Researcher: The binder covers a helix on bacterial divalent-cation tolerance protein CutA, along with neighbouring loops and a strand.

The target sequence is MTAHMIYVIAPNETEAFNISQTLVDEHLVACANILPGMISIYRWKDSIEQSQEVLLLLKTTKANIKAVTERVISLHSYECPCVVNWPITGGNLAFLNWIKTETSSQ

The starting nanobody is QVQLQESGGGLVQPGGSLRLSCIASGRTLSDFTLGWFRQVPGKERTFVSGITAKEDNTYYVNSVKGRFTISRDRAKNTVYLQMNSLKPEDTAVYYCAANEDGKPGYYWGQGTQVTVSS

Folding the sequences together gives this model.
């Protein structure tokens, strides 16, 4: 089992709560962190744009990445939402085991 | 483009109730995710409750869950926050916020003061 972090950008806190609670309730992720007050800067159609968005950090297992990604897209209002992931290469073993336990329960 | 105006704030005793209203002009709120935020002096504005643009799903931070109820009236272009069992820690300026579905960015109201004090 390999734990993974999933990085999601949401347009507002209400949607961030919707995504986070849904994923935890369905046991797709062990937990979600909602970090408001984020400012995104990006180029869109030849303009630099700035917007306030919300960062979600989700903790799950490698096996769940596809299911989580698809579920986030289904709940997300954007046409092309930022949903990306990376492996957790180490850490507190008890916490990593907890991630496995919480993402397998029904 | 969208202008939001809160009302309904005031002074209330602990255990009391208030209903906040936020009426929009310029555009209808039909396609907006709506929320209420609050701010105490010297701290950042924090999320209290939200209602989604589609399906009207509602969300609450734990400190208000079971006491506050968000709702919207699409015909009146208004969002409400019913606040029951108010506590001194609920004292803040309350802001209405609107986010157009599928786009980042908030439209904000100017705020309404809620003070819970004996």
């Amino acid at each position: 089992m390999t734990a993974h972090m999933i990085y999601v950008i949401a347009p507002n806190e209400t949607e961030a709560f919707n995504i986070s609670q849904t994923l935890v309730d369905e046991h797709l992720v062990a937990c979600a962190n909602i970090l408001p007050g984020m400012i995104s800067i990006y180029r869109w159609k030849d303009s630099i744009e700035q917007s306030q968005e919300v960062l979600l950090l989700l903790k799950t297992t490698k096996a769940n990445i596809k299911a989580v990604t698809e579920r986030v897209i289904s709940l997300h209002s954007y046409e092309c939402p930022c949903v990306v992931n990376w492996p957790i290469t180490g850490g507190n073993l008890a916490f990593l085991n907890w991630i496995k336990t919480e993402t397998s329960s029904q | 483009q969208v202008q939001l105006q809160e009302s309904g704030g005031g002074l209330v005793q602990p255990g009391g109730s208030l209903r906040l209203s936020c009426i929009a002009s310029g555009r209808t709120l039909s396609d907006f995710t709506l929320g209420w935020f609050r701010q105490v002096p010297g701290k950042e504005r924090t999320f209290v409750s939200g209602i989604t643009a589609k399906e009207d799903n509602t969300y609450y931070v734990n400190s208000v869950k079971g006491r506050f109820t968000i709702s919207r009236d699409r015909a009146k272009n208004t969002v409400y926050l019913q606040m029951n069992s108010l506590k001194p820690e609920d004292t803040a300026v309350y802001y209405c916020a609107a986010n157009e579905d599928g786009k980042p960015g908030y439209y904000w109201g100017q705020g309404t003061q809620v003070t819970v004090s004996s």

Modeller: Structures and outcomes here are computed rather than measured, with each effect judged by comparing the scores of predicted interfaces. Numbering is sequential along each chain, and substitutions are always in the binder.

Researcher: The first trial changes E to G at position 55 in CDR2 and N to T at position 99 in CDR3. What happens?

Modeller: E55 has no stable contact, while N99 packs against and hydrogen-bonds to target N12. The variant greatly underperforms the start in silico. No reliable pose emerges, so contacts cannot explain why.

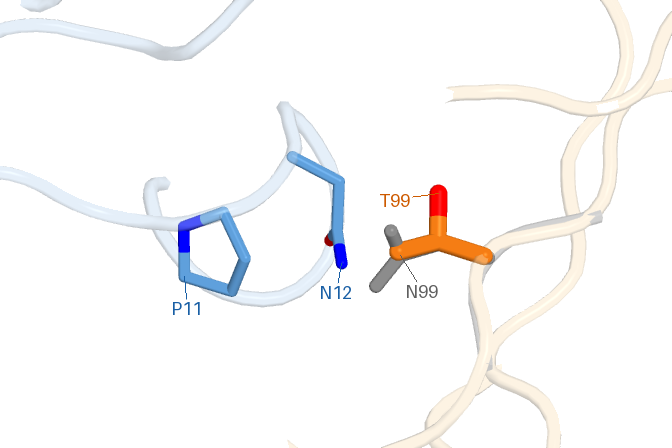
N to T at position 99 near target P11 and N12, with the old side chain gray, the new orange and target residues blue. Throughout, dashed lines are the polar contacts of just the one model drawn; the description keeps to bonds found in a majority of the models.

Researcher: What about D to S at position 101 and G to I at position 105?

Modeller: In CDR3, D101 lies near the like-charged target E15, and G105 grazes target P11 and Q52. The pair is far inferior by the score, with no dependable placement. The loop may need glycine's flexibility.

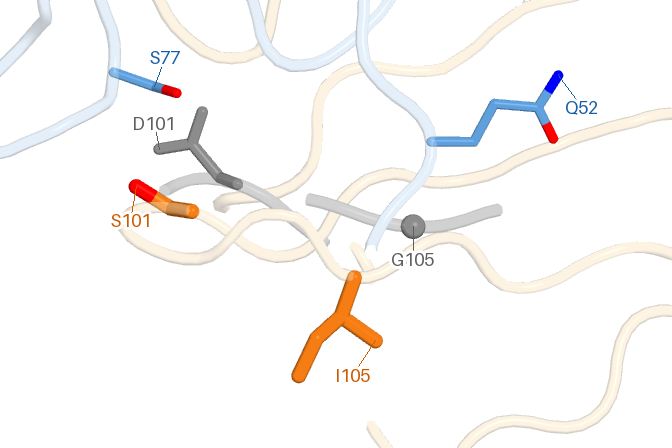
D to S at position 101 and G to I at position 105, with target Q52 and S77.

Researcher: And G to A at position 50, with G to P at position 105?

Modeller: G50 in CDR2 brushes target T14, and G105 is similarly marginal. This underperforms badly in silico, leaving the pose uncertain. Either site may lack room for a side chain.

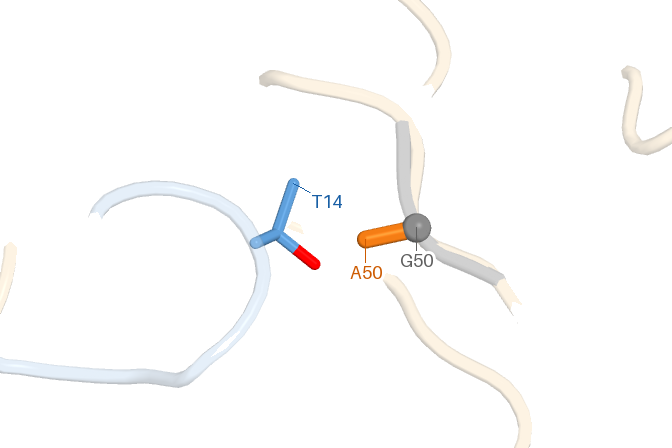
G to A at position 50, overlaid on the earlier pose beside target T14.

Researcher: How about E to G at position 55 with Y to V at position 59?

Modeller: Unlike the unengaged E55, Y59 in CDR2 rests against target F17, N18 and Q21, hydrogen-bonding to N18. The variant greatly outperforms the start in silico and becomes the current lead. V59 meets target T14, F17 and N18, and framework V61 gains contact with F17. Compact valine may let the helix settle closer, though neither substitution is isolated.

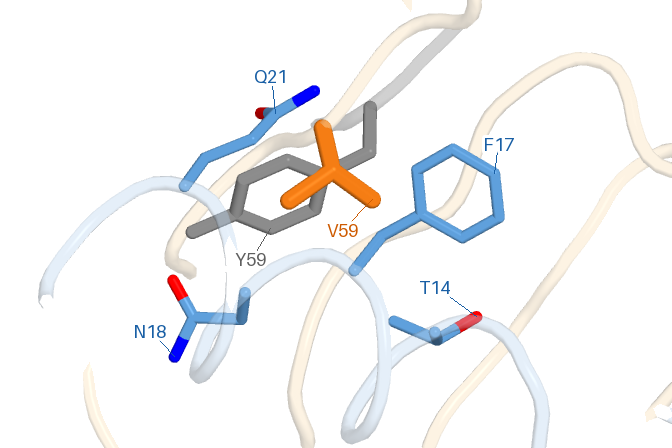
Y to V at position 59, with target T14, F17, N18 and Q21.

Researcher: What follows from K to R at position 54 and V to Y at position 59?

Modeller: K54 in CDR2 has no regular partner, and V59 covers the helix. The result is far inferior to the current lead by the score. R54 skims target L75, H76 and S77. Y59 recovers its old contacts, but binder L34 loses a backbone hydrogen bond to target T14, suggesting that tyrosine holds the helix away.

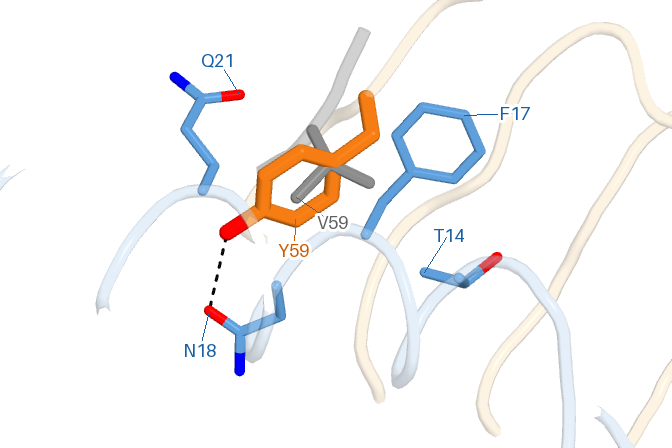
V to Y at position 59, with target T14, F17, N18 and Q21.

Researcher: And T to Y at position 33, with V to I at position 59?

Modeller: T33 in CDR1 and V59 both touch target T14. In silico this underperforms heavily, without a trustworthy pose. Added bulk may crowd the helix.

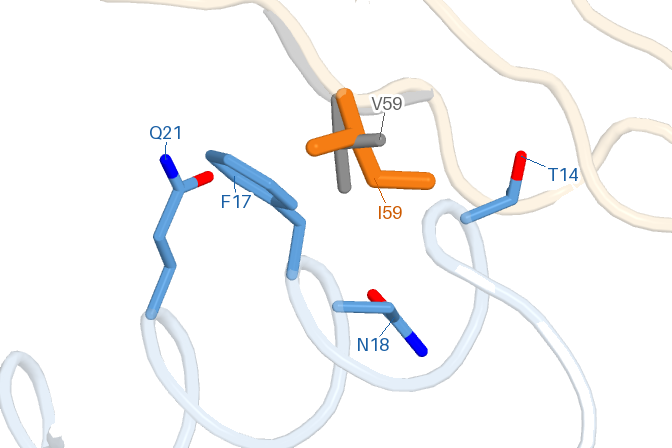
V to I at position 59, overlaid on the earlier pose by target T14, F17, N18 and Q21.

Researcher: What of L to F at position 34 and N to G at position 57?

Modeller: L34 in CDR1 bonds to target T14, and N57 in CDR2 brushes target N18. The score is about level, so the current lead stays. Both contacts persist, the first presumably because it uses the backbone.

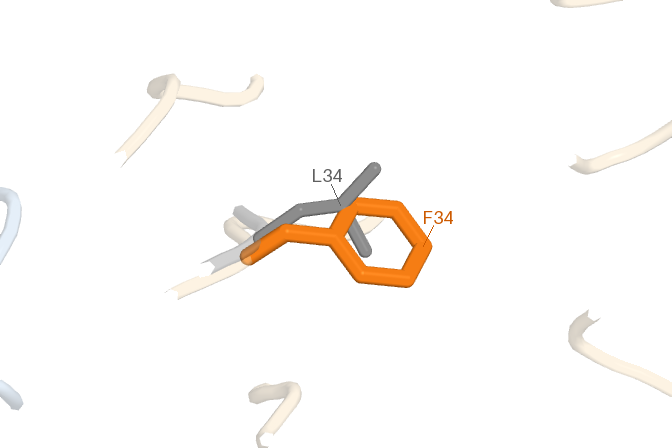
L to F at position 34, with no target residue near enough to draw.

Researcher: Then G to I at position 102 and Y to M at position 106?

Modeller: In CDR3, G102 makes a backbone hydrogen bond to target S77. Y106 lies against target N12 and hydrogen-bonds to E13's backbone and side chain. The variant is much inferior by the score and has no clear pose. Losing tyrosine's hydroxyl or glycine's freedom could be responsible.

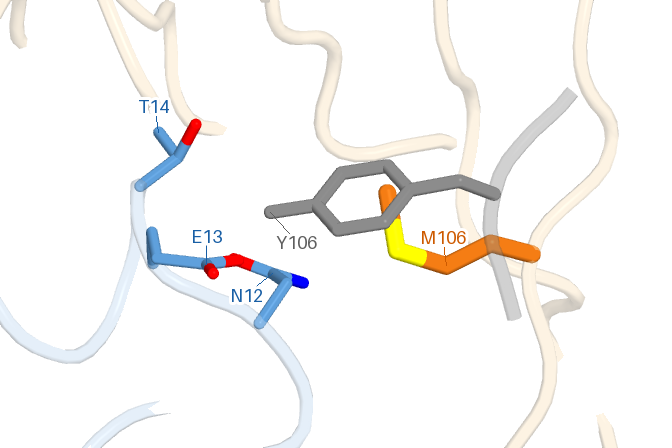
Y to M at position 106, with target N12, E13 and T14.

Researcher: How do N to H at position 99 and G to S at position 102 fare?

Modeller: The originals bond to target N12 and S77, respectively. Their replacements underperform sharply in silico. H99 keeps its bond and adds target P11, but S102 disengages, binder Y106 loses a bond to target E13, and binder D101 leaves target E15. The loop probably shifts.

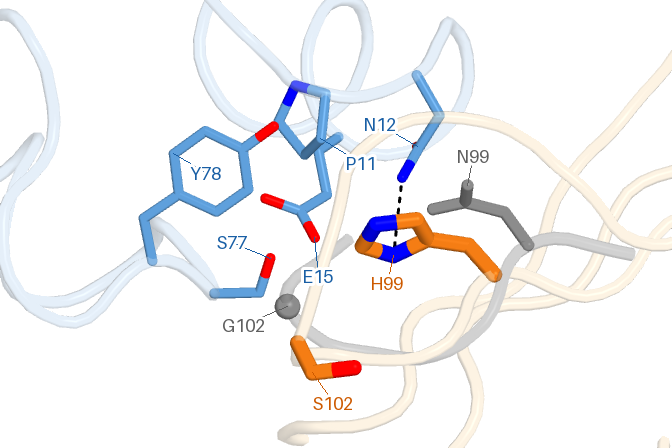
N to H at position 99 and G to S at position 102, with target P11, N12 and S77.

Researcher: And P to L at position 104, with Y to F at position 106?

Modeller: P104 in CDR3 sits against target S51, E53 and Y78, while Y106 bonds to target E13. By the score, this is far inferior. L104 adds target Y42, but F106 retains only packing with N12. The extra contact seemingly cannot repay the lost hydrogen bonds.

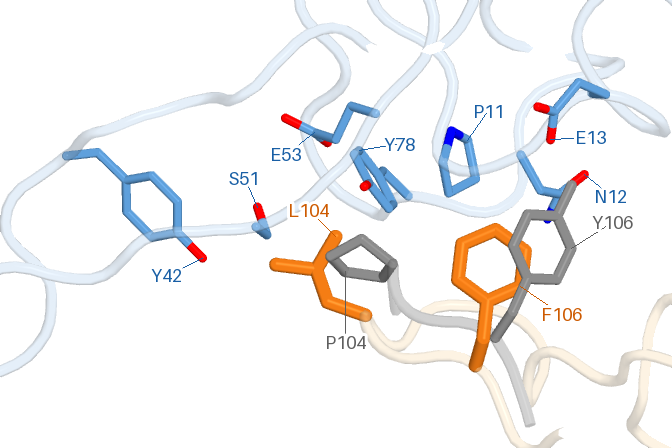
P to L at position 104 and Y to F at position 106, with target N12, E13, Y42 and Y78.

Researcher: What about G to T at position 50 and Y to N at position 106?

Modeller: G50 borders target T14, and Y106 holds target N12 and E13. The design underperforms severely in silico, with its placement unresolved. Threonine may crowd T14, or asparagine may fall short of E13.

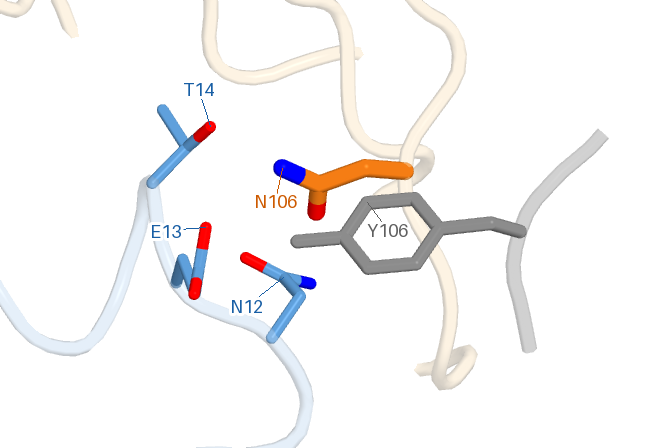
Y to N at position 106, with target N12, E13 and T14.

Researcher: Next, N to Y at position 57 and K to I at position 103?

Modeller: N57 grazes target N18, and K103 in CDR3 grazes target P11 and Y78. The pair is inferior by the score. Y57 still skims N18, and I103 only Y78. Such faint contacts explain little.

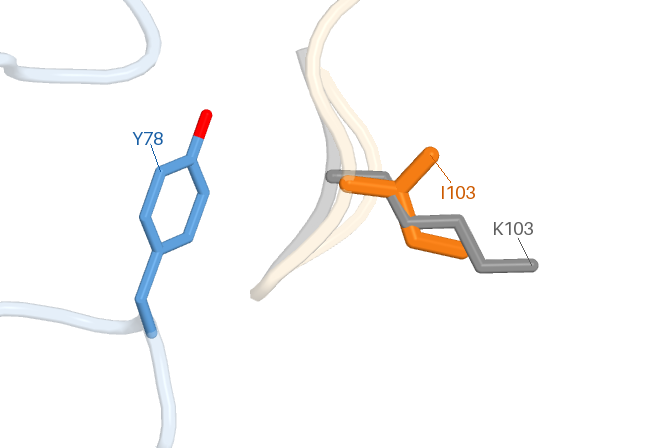
K to I at position 103, with target Y78.

Researcher: And S to D at position 30, with N to T at position 99?

Modeller: S30 in CDR1 has no lasting contact, while N99 bonds to target N12. This outperforms the current lead in silico, and both substitutions carry forward. D30 stays unengaged and T99 touches N12 without the bond, so the contacts leave the gain unexplained. T99 and G55 fare badly together in the first trial, so the surrounding sequence apparently matters.

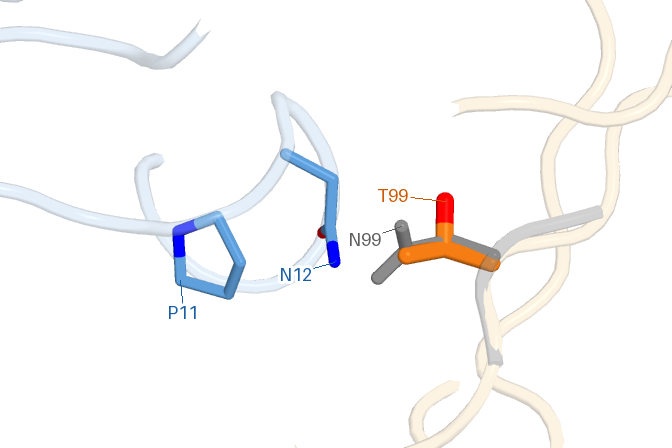
N to T at position 99, with target P11 and N12.

Researcher: What comes of G to I at position 102 and Y to R at position 106?

Modeller: These remove hydrogen-bond partners of target S77 and E13, and the variant is far inferior by the score. I102 merely brushes target W44, while R106 forms a salt bridge with E13. Binder K103 gains another with target E49, and binder T33 and P104 reach target N12 and Y42, respectively. New charge pairs seem a poor exchange for the original bonds.

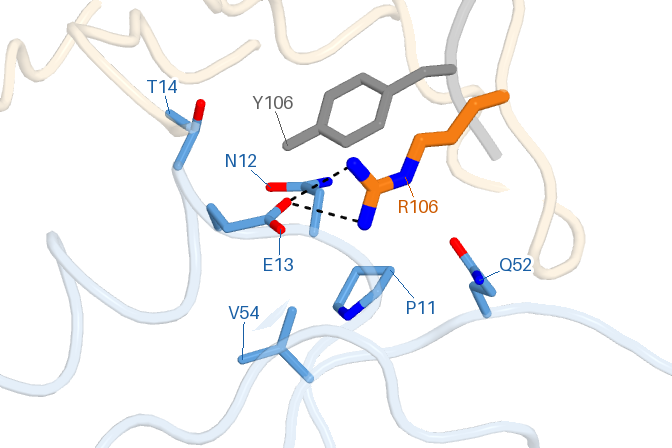
Y to R at position 106, with target N12, E13 and their neighbours.

Researcher: Then T to P at position 33 and V to N at position 59?

Modeller: Both originals lean on the target helix at T14. The pair underperforms greatly in silico, yielding no credible pose. Proline may distort CDR1, and polar asparagine may suit target F17 poorly.

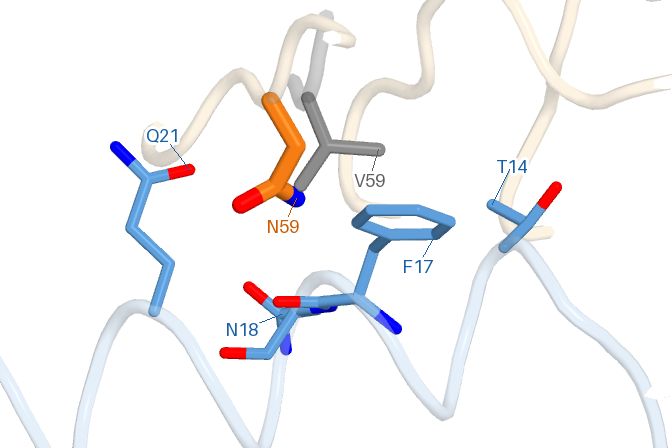
V to N at position 59, with target T14, F17, N18 and Q21.

Researcher: How about N to E at position 57 and V to M at position 59?

Modeller: N57 skims target N18, while V59 spans T14, F17 and N18. The score marks this as much inferior. E57 remains peripheral, and M59 misses T14, as tyrosine does. Valine's short, branched shape probably fits better.

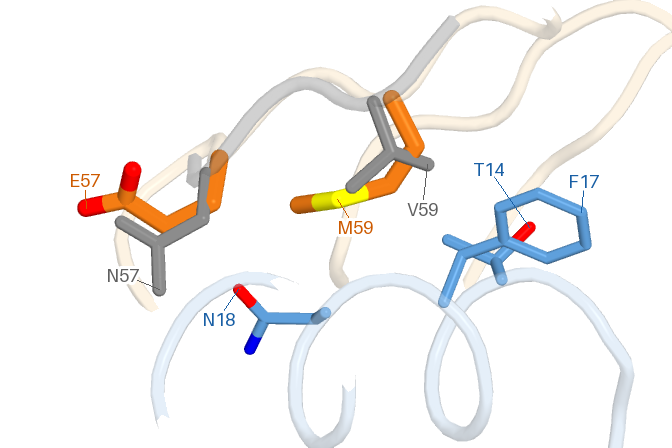
V to M at position 59 and N to E at position 57, with target T14, F17 and N18.

Researcher: And G to R at position 50, with Y to S at position 106?

Modeller: G50 lies beside target T14, and Y106 grips target N12 and E13. This underperforms by a wide margin in silico, with no convincing pose. Arginine may be too large, or serine too short.

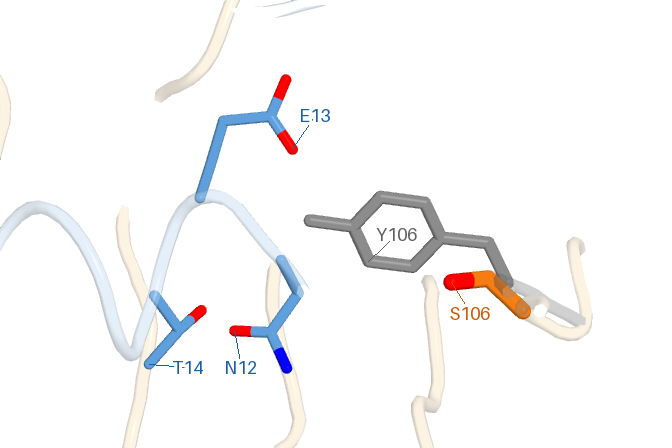
Y to S at position 106, overlaid on the earlier pose by target N12, E13 and T14.

Researcher: What of T to A at position 33 and P to S at position 104?

Modeller: T33 touches target T14, and P104 nestles among target P11, S51, E53 and Y78. The variant is inferior by the score. A33 keeps T14, but S104 keeps only P11, pointing to lost proline packing as the likelier cause.

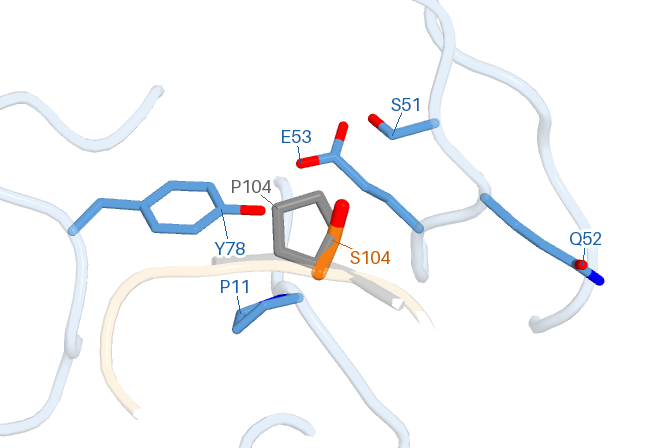
P to S at position 104, with target P11, S51, Q52, E53 and Y78.

Researcher: Which design is best overall?

Modeller: The one carrying D30, G55, V59 and T99, which is far superior to the start by the score and has a confidently predicted interface.

Its sequence is QVQLQESGGGLVQPGGSLRLSCIASGRTLDDFTLGWFRQVPGKERTFVSGITAKGDNTVYVNSVKGRFTISRDRAKNTVYLQMNSLKPEDTAVYYCAATEDGKPGYYWGQGTQVTVSS

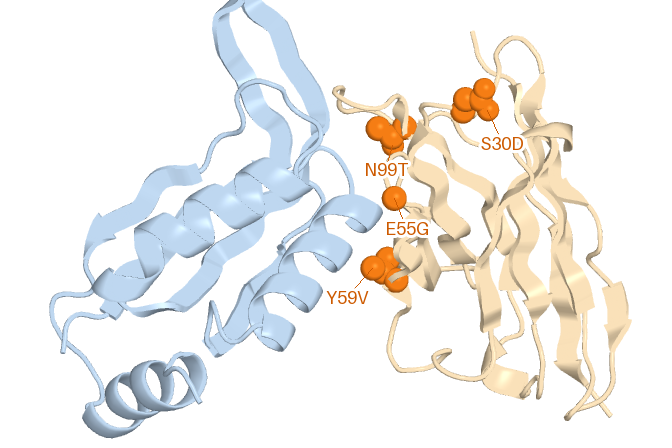
The final complex, with the target pale blue, the binder pale orange and changed side chains as orange spheres.

Researcher: What does this target want from a binder?

Modeller: The predictions favor close packing on the target helix: compact, hydrophobic V59 against T14, F17 and N18, supported by framework F37, F47 and V61 and a small residue at position 33. In CDR3 they favor Y106, whose ring and hydroxyl suit target N12 and E13, P104 against the strand and target Y78, and G102 bonding to target S77. Threonine suits position 99 in this background.

They argue against replacing the glycines at positions 50, 102 and 105, putting long or polar side chains at 59, or trading Y106's hydrogen bonds for a salt bridge. Since the substitutions come in pairs, each preference remains an inference.